# Tuning a nanobody against a Rhizobium DUF982 protein

The target is a DUF982 domain-containing protein from Rhizobium: MAHQPWNETITIESRQIGTYVTIDSTERAAHYMLQDWPGEESGETIETAKRVVLDAYKGNASIQSARSAFIAAAQEAGILFFETS

The starting nanobody, numbered sequentially rather than by an antibody scheme: DVQLVESGGGLVHPGGSLRLSCAASGRTSSIKPMGWFRQAPGKDREFVAAIKWSDGLLYYADSVQGRFTISRDNDKNSVYLQMNSLKPEDTAVYYCAAILRIRGGGKGVFKTYWGRGTQVTVSS

The predicted pose of the binder on its target:
Amino acid sequence: MAHQPWNETITIESRQIGTYVTIDSTERAAHYMLQDWPGEESGETIETAKRVVLDAYKGNASIQSARSAFIAAAQEAGILFFETS
Amino acid sequence: DVQLVESGGGLVHPGGSLRLSCAASGRTSSIKPMGWFRQAPGKDREFVAAIKWSDGLLYYADSVQGRFTISRDNDKNSVYLQMNSLKPEDTAVYYCAAILRIRGGGKGVFKTYWGRGTQVTVSS
Repeated sequence: MAHQPWNETITIESRQIGTYVTIDSTERAAHYMLQDWPGEESGETIETAKRVVLDAYKGNASIQSARSAFIAAAQEAGILFFETS
Repeated sequence: DVQLVESGGGLVHPGGSLRLSCAASGRTSSIKPMGWFRQAPGKDREFVAAIKWSDGLLYYADSVQGRFTISRDNDKNSVYLQMNSLKPEDTAVYYCAAILRIRGGGKGVFKTYWGRGTQVTVSS
């Protein structure tokens, strides 16, 4: 399947290397949530975002819904991010 | 709202140095981090460096680690980017960025603000 690019990208804190990483696609968002999430991994908002991002990757939700859910989770966790475009 | 004004860009030879400044004005009490991004022609805007207001933690892109240093003026809402050992691939427009938000999960209060950019050109 082709990547699901995001026209409006997010540059967000990274846990492991003391830098920010750019989330420019649904698959990058999923990878970040599973591998690089610097906050608590429990809670309804993070679990909801994981489901919506997975649903979007499968074509069962919109890219905009995935991005919005990702942002909501980051905000709830207090993770700093820039909206880069 | 906040306004960001960059300065310090210019033309420099490879191996040279430049110091960028960004002054913030307006509603500066709500700033959470400030930092620098850059955009070369035909490329996406990429992260360079940031400093977190609450604890002073510093963040750098791998490509600039060890060469660039971000710092903050405690009495002013300004950040600086000291760029050493400059390379042609550092050529870009450098943008200052700031995030203002209300903590606690409140909706619609998180915003990113951008300066207009300052050109850095590294060429022989």

None of these binders has been made or tested, so all structures and binding effects are predictions.

Step 1. What do L58Q and I99W do together? The binder's L58, in CDR2, only grazes target G18, while its I99, in CDR3, rests against target F81 and F82.

Prediction: The pair ranks far worse than the starting design, with no reliable pose. Tryptophan may be too bulky beside the two phenylalanines, though L58Q could share the blame.

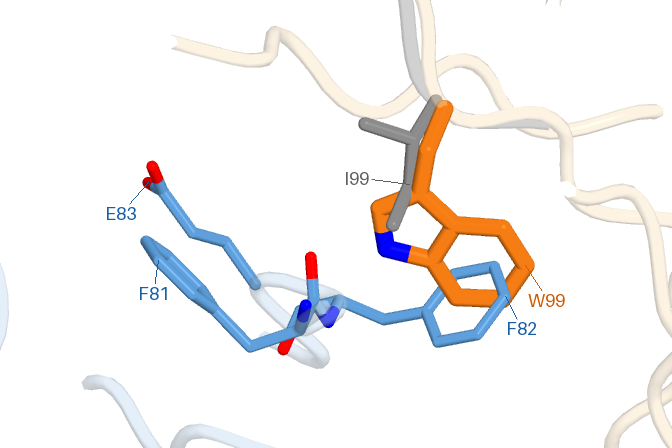
I99W overlaid on the parent's pose near target F81, F82 and E83, with the old side chain gray, the new one orange and target residues blue. Here and below, any dashes link polar atoms that lie close in one sampled model; the text goes by what most predictions agree on, which may be fewer bonds.

Step 2. How does the binder take to K52R and F110Y? In CDR2, K52 forms a salt bridge with target E13 and leans on target L80. In CDR3, F110 touches target Q75 and F81.

Prediction: This variant is predicted to bind better and becomes the parent sequence. R52 keeps both of lysine's interactions, and Y110 now meets target L80 and F81. Preserving the charge and the ring while adjusting their reach may improve the fit, but neither mutation can be credited alone.

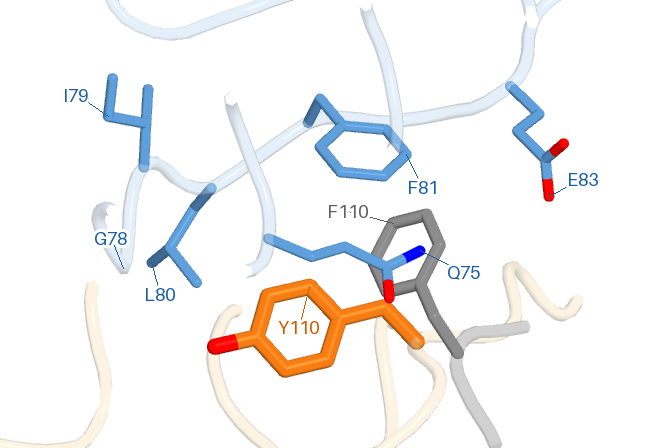
F110Y beside target Q75, L80 and F81.

Step 3. What about K32Y with T112D? K32, in the binder's CDR1, lies against target L80. T112, in CDR3, contacts target F82 and hydrogen-bonds to the backbone of target E83.

Prediction: The combination ranks far below the parent sequence and yields no dependable complex. Aspartate would put a negative charge near an acidic residue and a greasy ring, a plausible cost, although K32Y may also contribute.

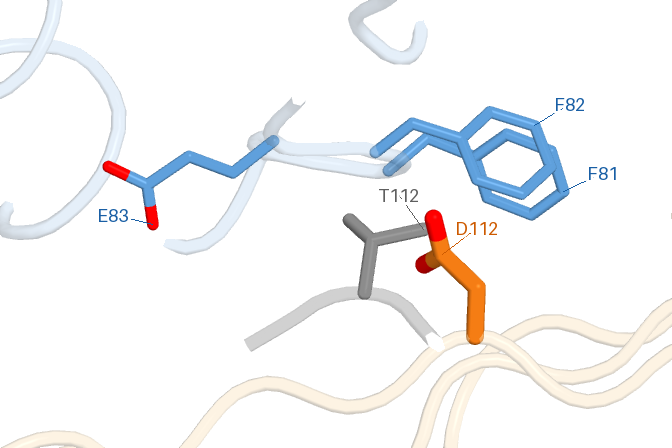
T112D next to target F81, F82 and E83.

Step 4. Where do Y59L and V109Y lead? Y59, in the binder's CDR2, hydrogen-bonds to target E13 and covers target G18, T19 and Y20. V109, in CDR3, just brushes target Q75.

Prediction: Together they are computed to be strongly unfavorable, and the binding pose becomes uncertain. Leucine has neither tyrosine's hydroxyl nor its flat face, which could explain the loss, but V109Y's part is unknown.

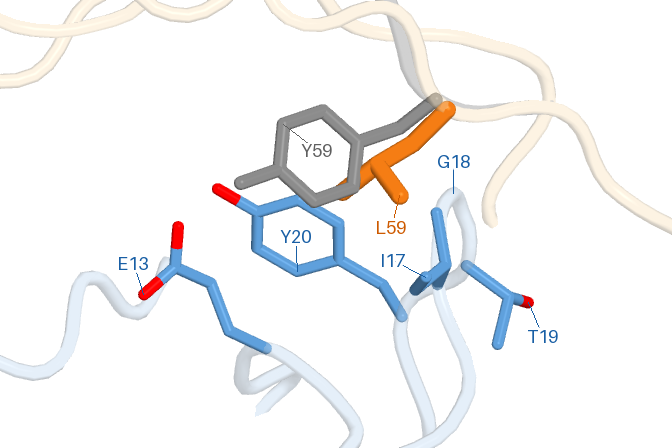
Y59L overlaid on the parent's pose, with target E13, G18, T19 and Y20.

Step 5. What happens with S54R and V109G? The binder's S54, in CDR2, has no consistent target contact, and its V109 sits at the fringe of target Q75.

Prediction: Binding is predicted to diminish sharply, with no trustworthy pose. The original contacts do not explain this. Glycine might loosen CDR3, or arginine might disturb CDR2.

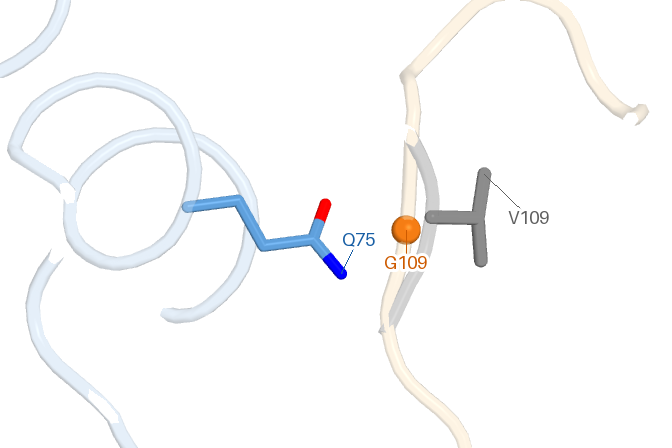
V109G near target Q75.

Step 6. How do P33G and L57M fare? P33, in the binder's CDR1, presses against target L80 and F82. L57, in CDR2, makes no lasting contact with the target.

Prediction: The pair ranks better, and both mutations join the parent sequence. G33 only skims target L80, but M57 reaches target I17 and the binder's A50 gains contact with target Y20. Removing the proline ring may let the binder settle differently, or flexible methionine may add useful packing. This step cannot separate the two.

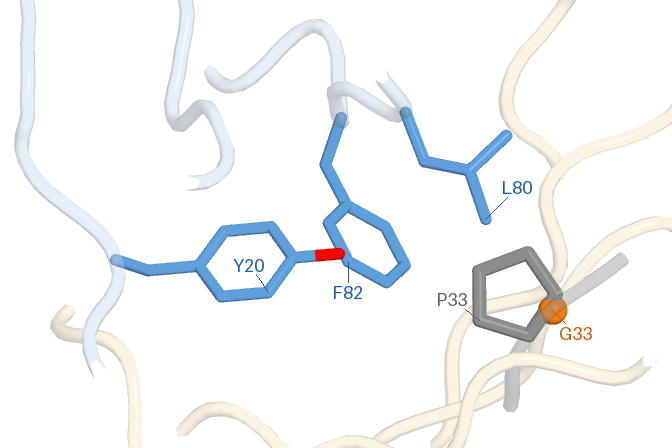
P33G with target Y20, L80 and F82.

Step 7. What comes of pairing M57T with I99W? The binder's M57 touches target I17, and its I99 now nestles against target L80, F81 and F82.

Prediction: This design is predicted to bind much worse and has no convincing pose. Both variants containing W99 behave this way, which strengthens the suspicion of crowding, though each carries a second mutation.

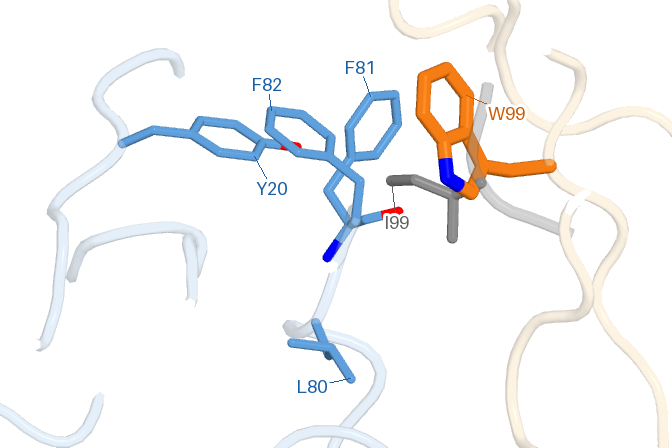
I99W beside target Y20, L80, F81 and F82.

Step 8. What is the effect of K32H and Y59W? The binder's K32 rests on target L80, while its Y59 hydrogen-bonds to target E13 and lies across target G18 through Y20.

Prediction: The variant ranks far worse than the parent sequence. H32 only grazes target G78, I79 and L80. W59 keeps much of the packing and reaches target L80, but gives up T19 and the hydrogen bond to E13. The binder's I99 and Y110 both lose target L80. As with Y59L, the missing hydroxyl may matter, though K32H clouds the comparison.

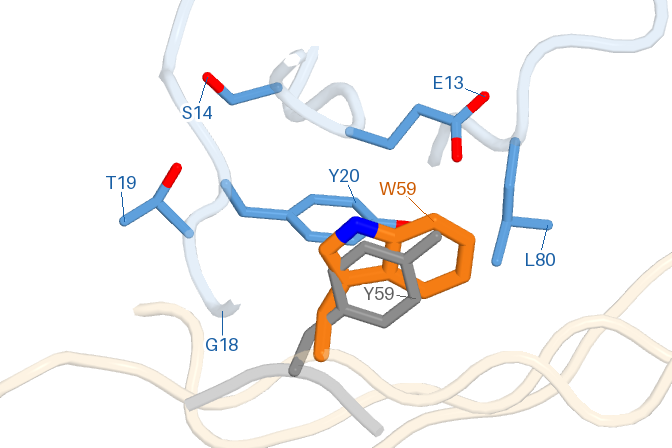
Y59W among target E13, G18, T19, Y20 and L80.

Step 9. How about G35N with R52H? G35, in the binder's CDR1, lightly touches target F82. R52 forms the salt bridge to target E13 and also contacts target L80.

Prediction: These mutations are computed to be highly unfavorable, leaving no credible pose. Histidine is shorter and mostly neutral, so it probably cannot sustain the salt bridge. Asparagine may also crowd a spot where glycine needs little room.

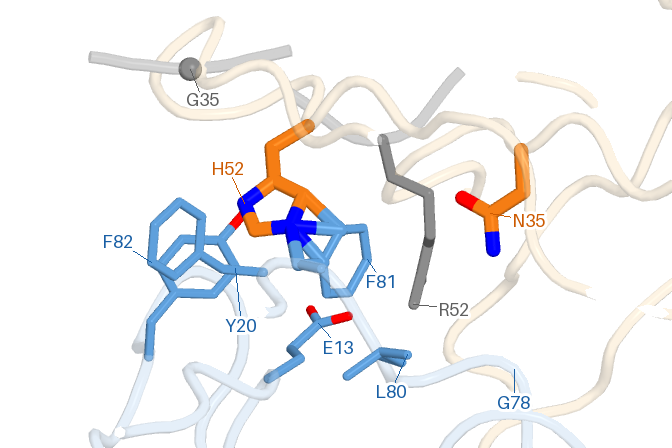
R52H and G35N with target E13, Y20, L80 and F82.

Step 10. What does K107V do on its own? K107 sits in the binder's CDR3 and has no persistent target contact.

Prediction: It is predicted to boost binding and is carried forward. V107 makes no stable contact either, but things shift elsewhere. The binder's framework F47 trades target T11 for T19, its Y60 gains a backbone hydrogen bond to target T19, and its R52 ends up near the like-charged target R15. The benefit seems indirect, perhaps through loop shape, and the contacts do not settle its cause.

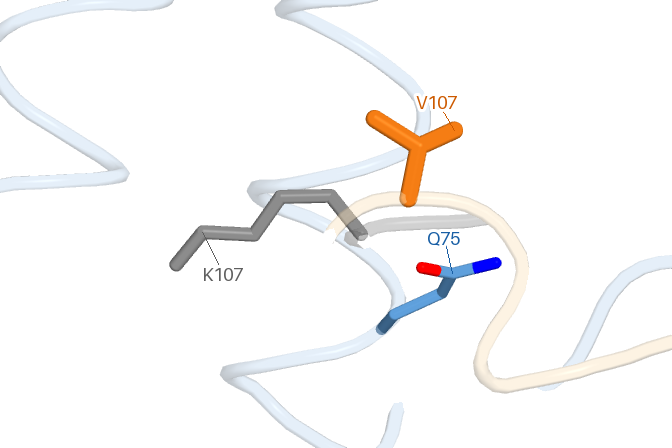
K107V, with target Q75 shown.

Step 11. What follows from T112R? The binder's T112 sits against target F82 and E83, with hydrogen bonds to E83 that involve both backbones.

Prediction: Arginine ranks far worse, and no reliable complex emerges. A positive charge near glutamate sounds attractive, but this site probably depends on a short polar side chain fitting against the target's backbone.

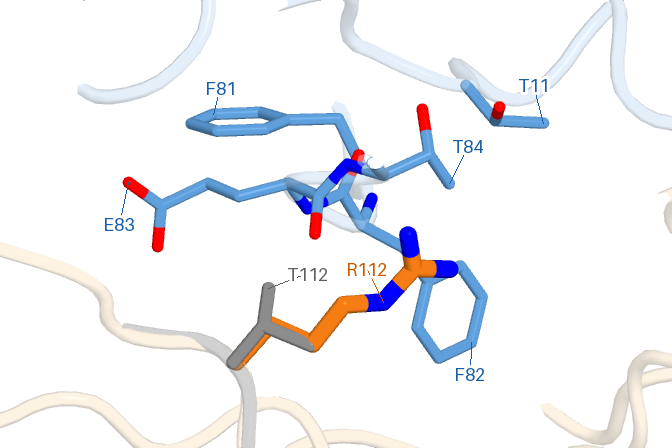
T112R overlaid on the parent's pose near target F82, E83 and T84.

Step 12. And T112V? Valine is about the size of the binder's threonine, which touches target F82 and hydrogen-bonds to target E83.

Prediction: Predicted binding drops steeply, and the pose is again uncertain. Valine keeps the branched shape but swaps a hydroxyl for a methyl, suggesting that the side-chain hydrogen bond matters and shape alone is insufficient.

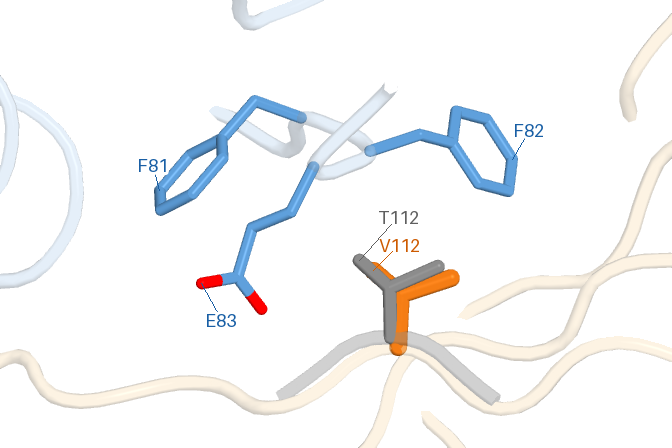
T112V overlaid on the parent's pose beside target F81, F82 and E83.

Step 13. How does V109D play out? The binder's V109 makes only glancing contact with target Q75.

Prediction: The mutation is computed to be very unfavorable. D109 still grazes target Q75, but the binder's framework W114 loses its hydrogen bond to the backbone of target E83. Tyrosine and glycine here also ranked far worse, albeit in pairs, so valine may help hold CDR3 in shape.

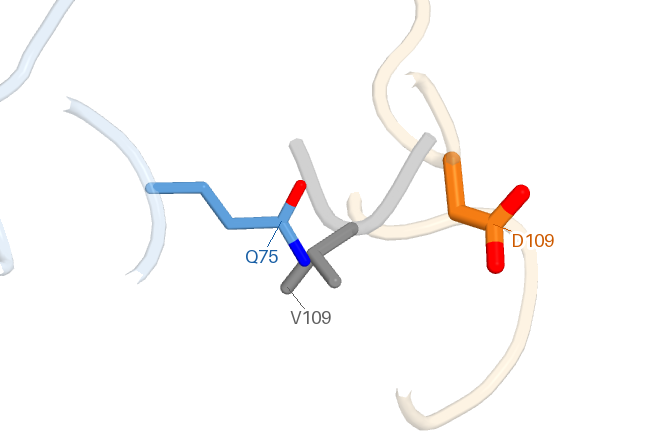
V109D near target Q75.

Step 14. What about T112A? This trims the binder side chain that lies against target F82 and bonds to the backbone of target E83.

Prediction: The variant is predicted to bind far worse. A112 scarcely reaches either residue. The binder's M57 regains target I17, but its F47 and Y60 lose target T19, and its R52 moves away from target R15. Larger, similar-sized and smaller replacements all rank poorly, which points to threonine's combination of compactness and a hydroxyl.

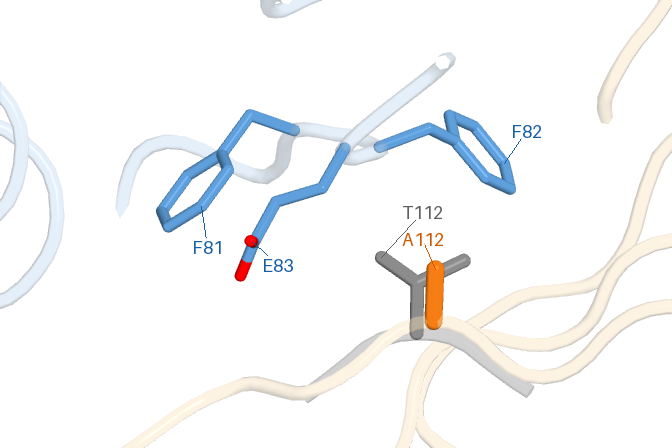
T112A next to target F81, F82 and E83.

Step 15. What does I99E bring? The binder's I99 fits against the hydrophobic stretch of target L80, F81 and F82.

Prediction: It ranks far below the parent sequence. E99 keeps target L80 and F81 but loses F82. The binder's F47 loses target T19, its Y110 loses target L80, and its T112 loses a backbone hydrogen bond to target E83. Burying a charge against this greasy surface is probably costly.

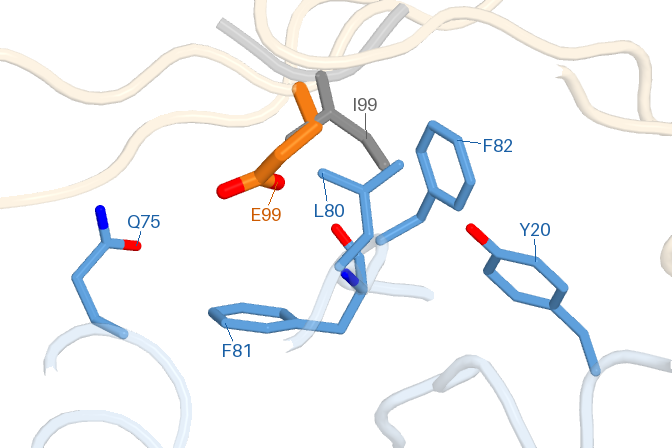
I99E with target L80, F81 and F82.

Step 16. How does I99N compare? It puts a neutral, polar side chain where the binder's isoleucine meets target L80, F81 and F82.

Prediction: Asparagine is predicted to diminish binding greatly, with no dependable pose. Charge therefore seems not to be the only problem. Taken with glutamate and tryptophan, this suggests a site suited to a medium-sized hydrophobic residue.

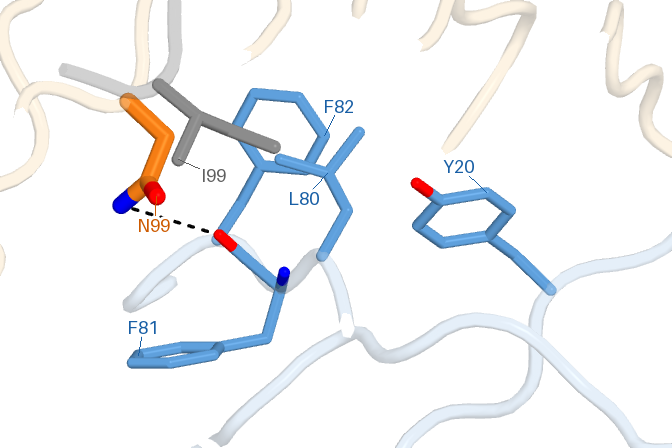
I99N beside target L80, F81 and F82.

The best design comes from step 10 and carries P33G, K52R, L57M, K107V and F110Y. It ranks far better than the starting nanobody, and its interface is modelled with confidence.

Its sequence is: DVQLVESGGGLVHPGGSLRLSCAASGRTSSIKGMGWFRQAPGKDREFVAAIRWSDGMLYYADSVQGRFTISRDNDKNSVYLQMNSLKPEDTAVYYCAAILRIRGGGVGVYKTYWGRGTQVTVSS

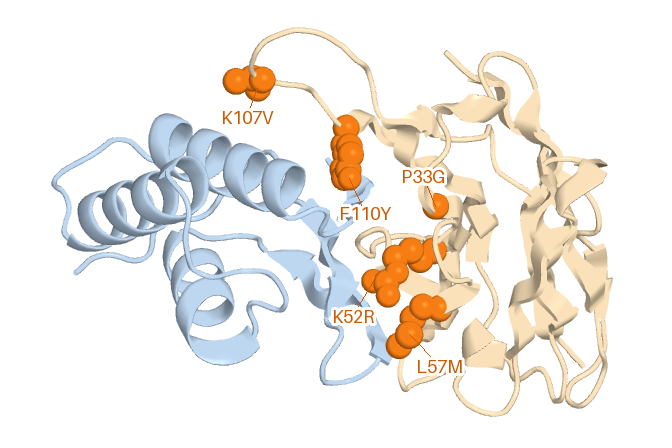
The final complex, with the target pale blue, the binder pale orange and side chains that differ from the start as orange spheres.

So what does this target want? The predictions favor hydrophobic cover for target L80, F81 and F82, supplied by the binder's medium-sized I99 and aromatic Y110, with help from K32, F37, A50 and A97. At the adjoining target E83, they favor hydrogen bonds to the backbone from the binder's T112 and W114, with threonine preferred over every replacement tried.

Around target E13 and G18 through Y20, the predictions favor a long positive side chain at binder position 52 and tyrosine at 59, backed by F47 packing and Y60 backbone bonds. Away from the main contacts, they favor valine at binder positions 107 and 109.

They argue against polar or charged residues at binder position 99, losing the hydroxyl at 112, and aspartate at 109. Paired mutations also caution, less firmly, against tryptophan at 99 and against giving up either the salt bridge or the hydrogen bond to target E13.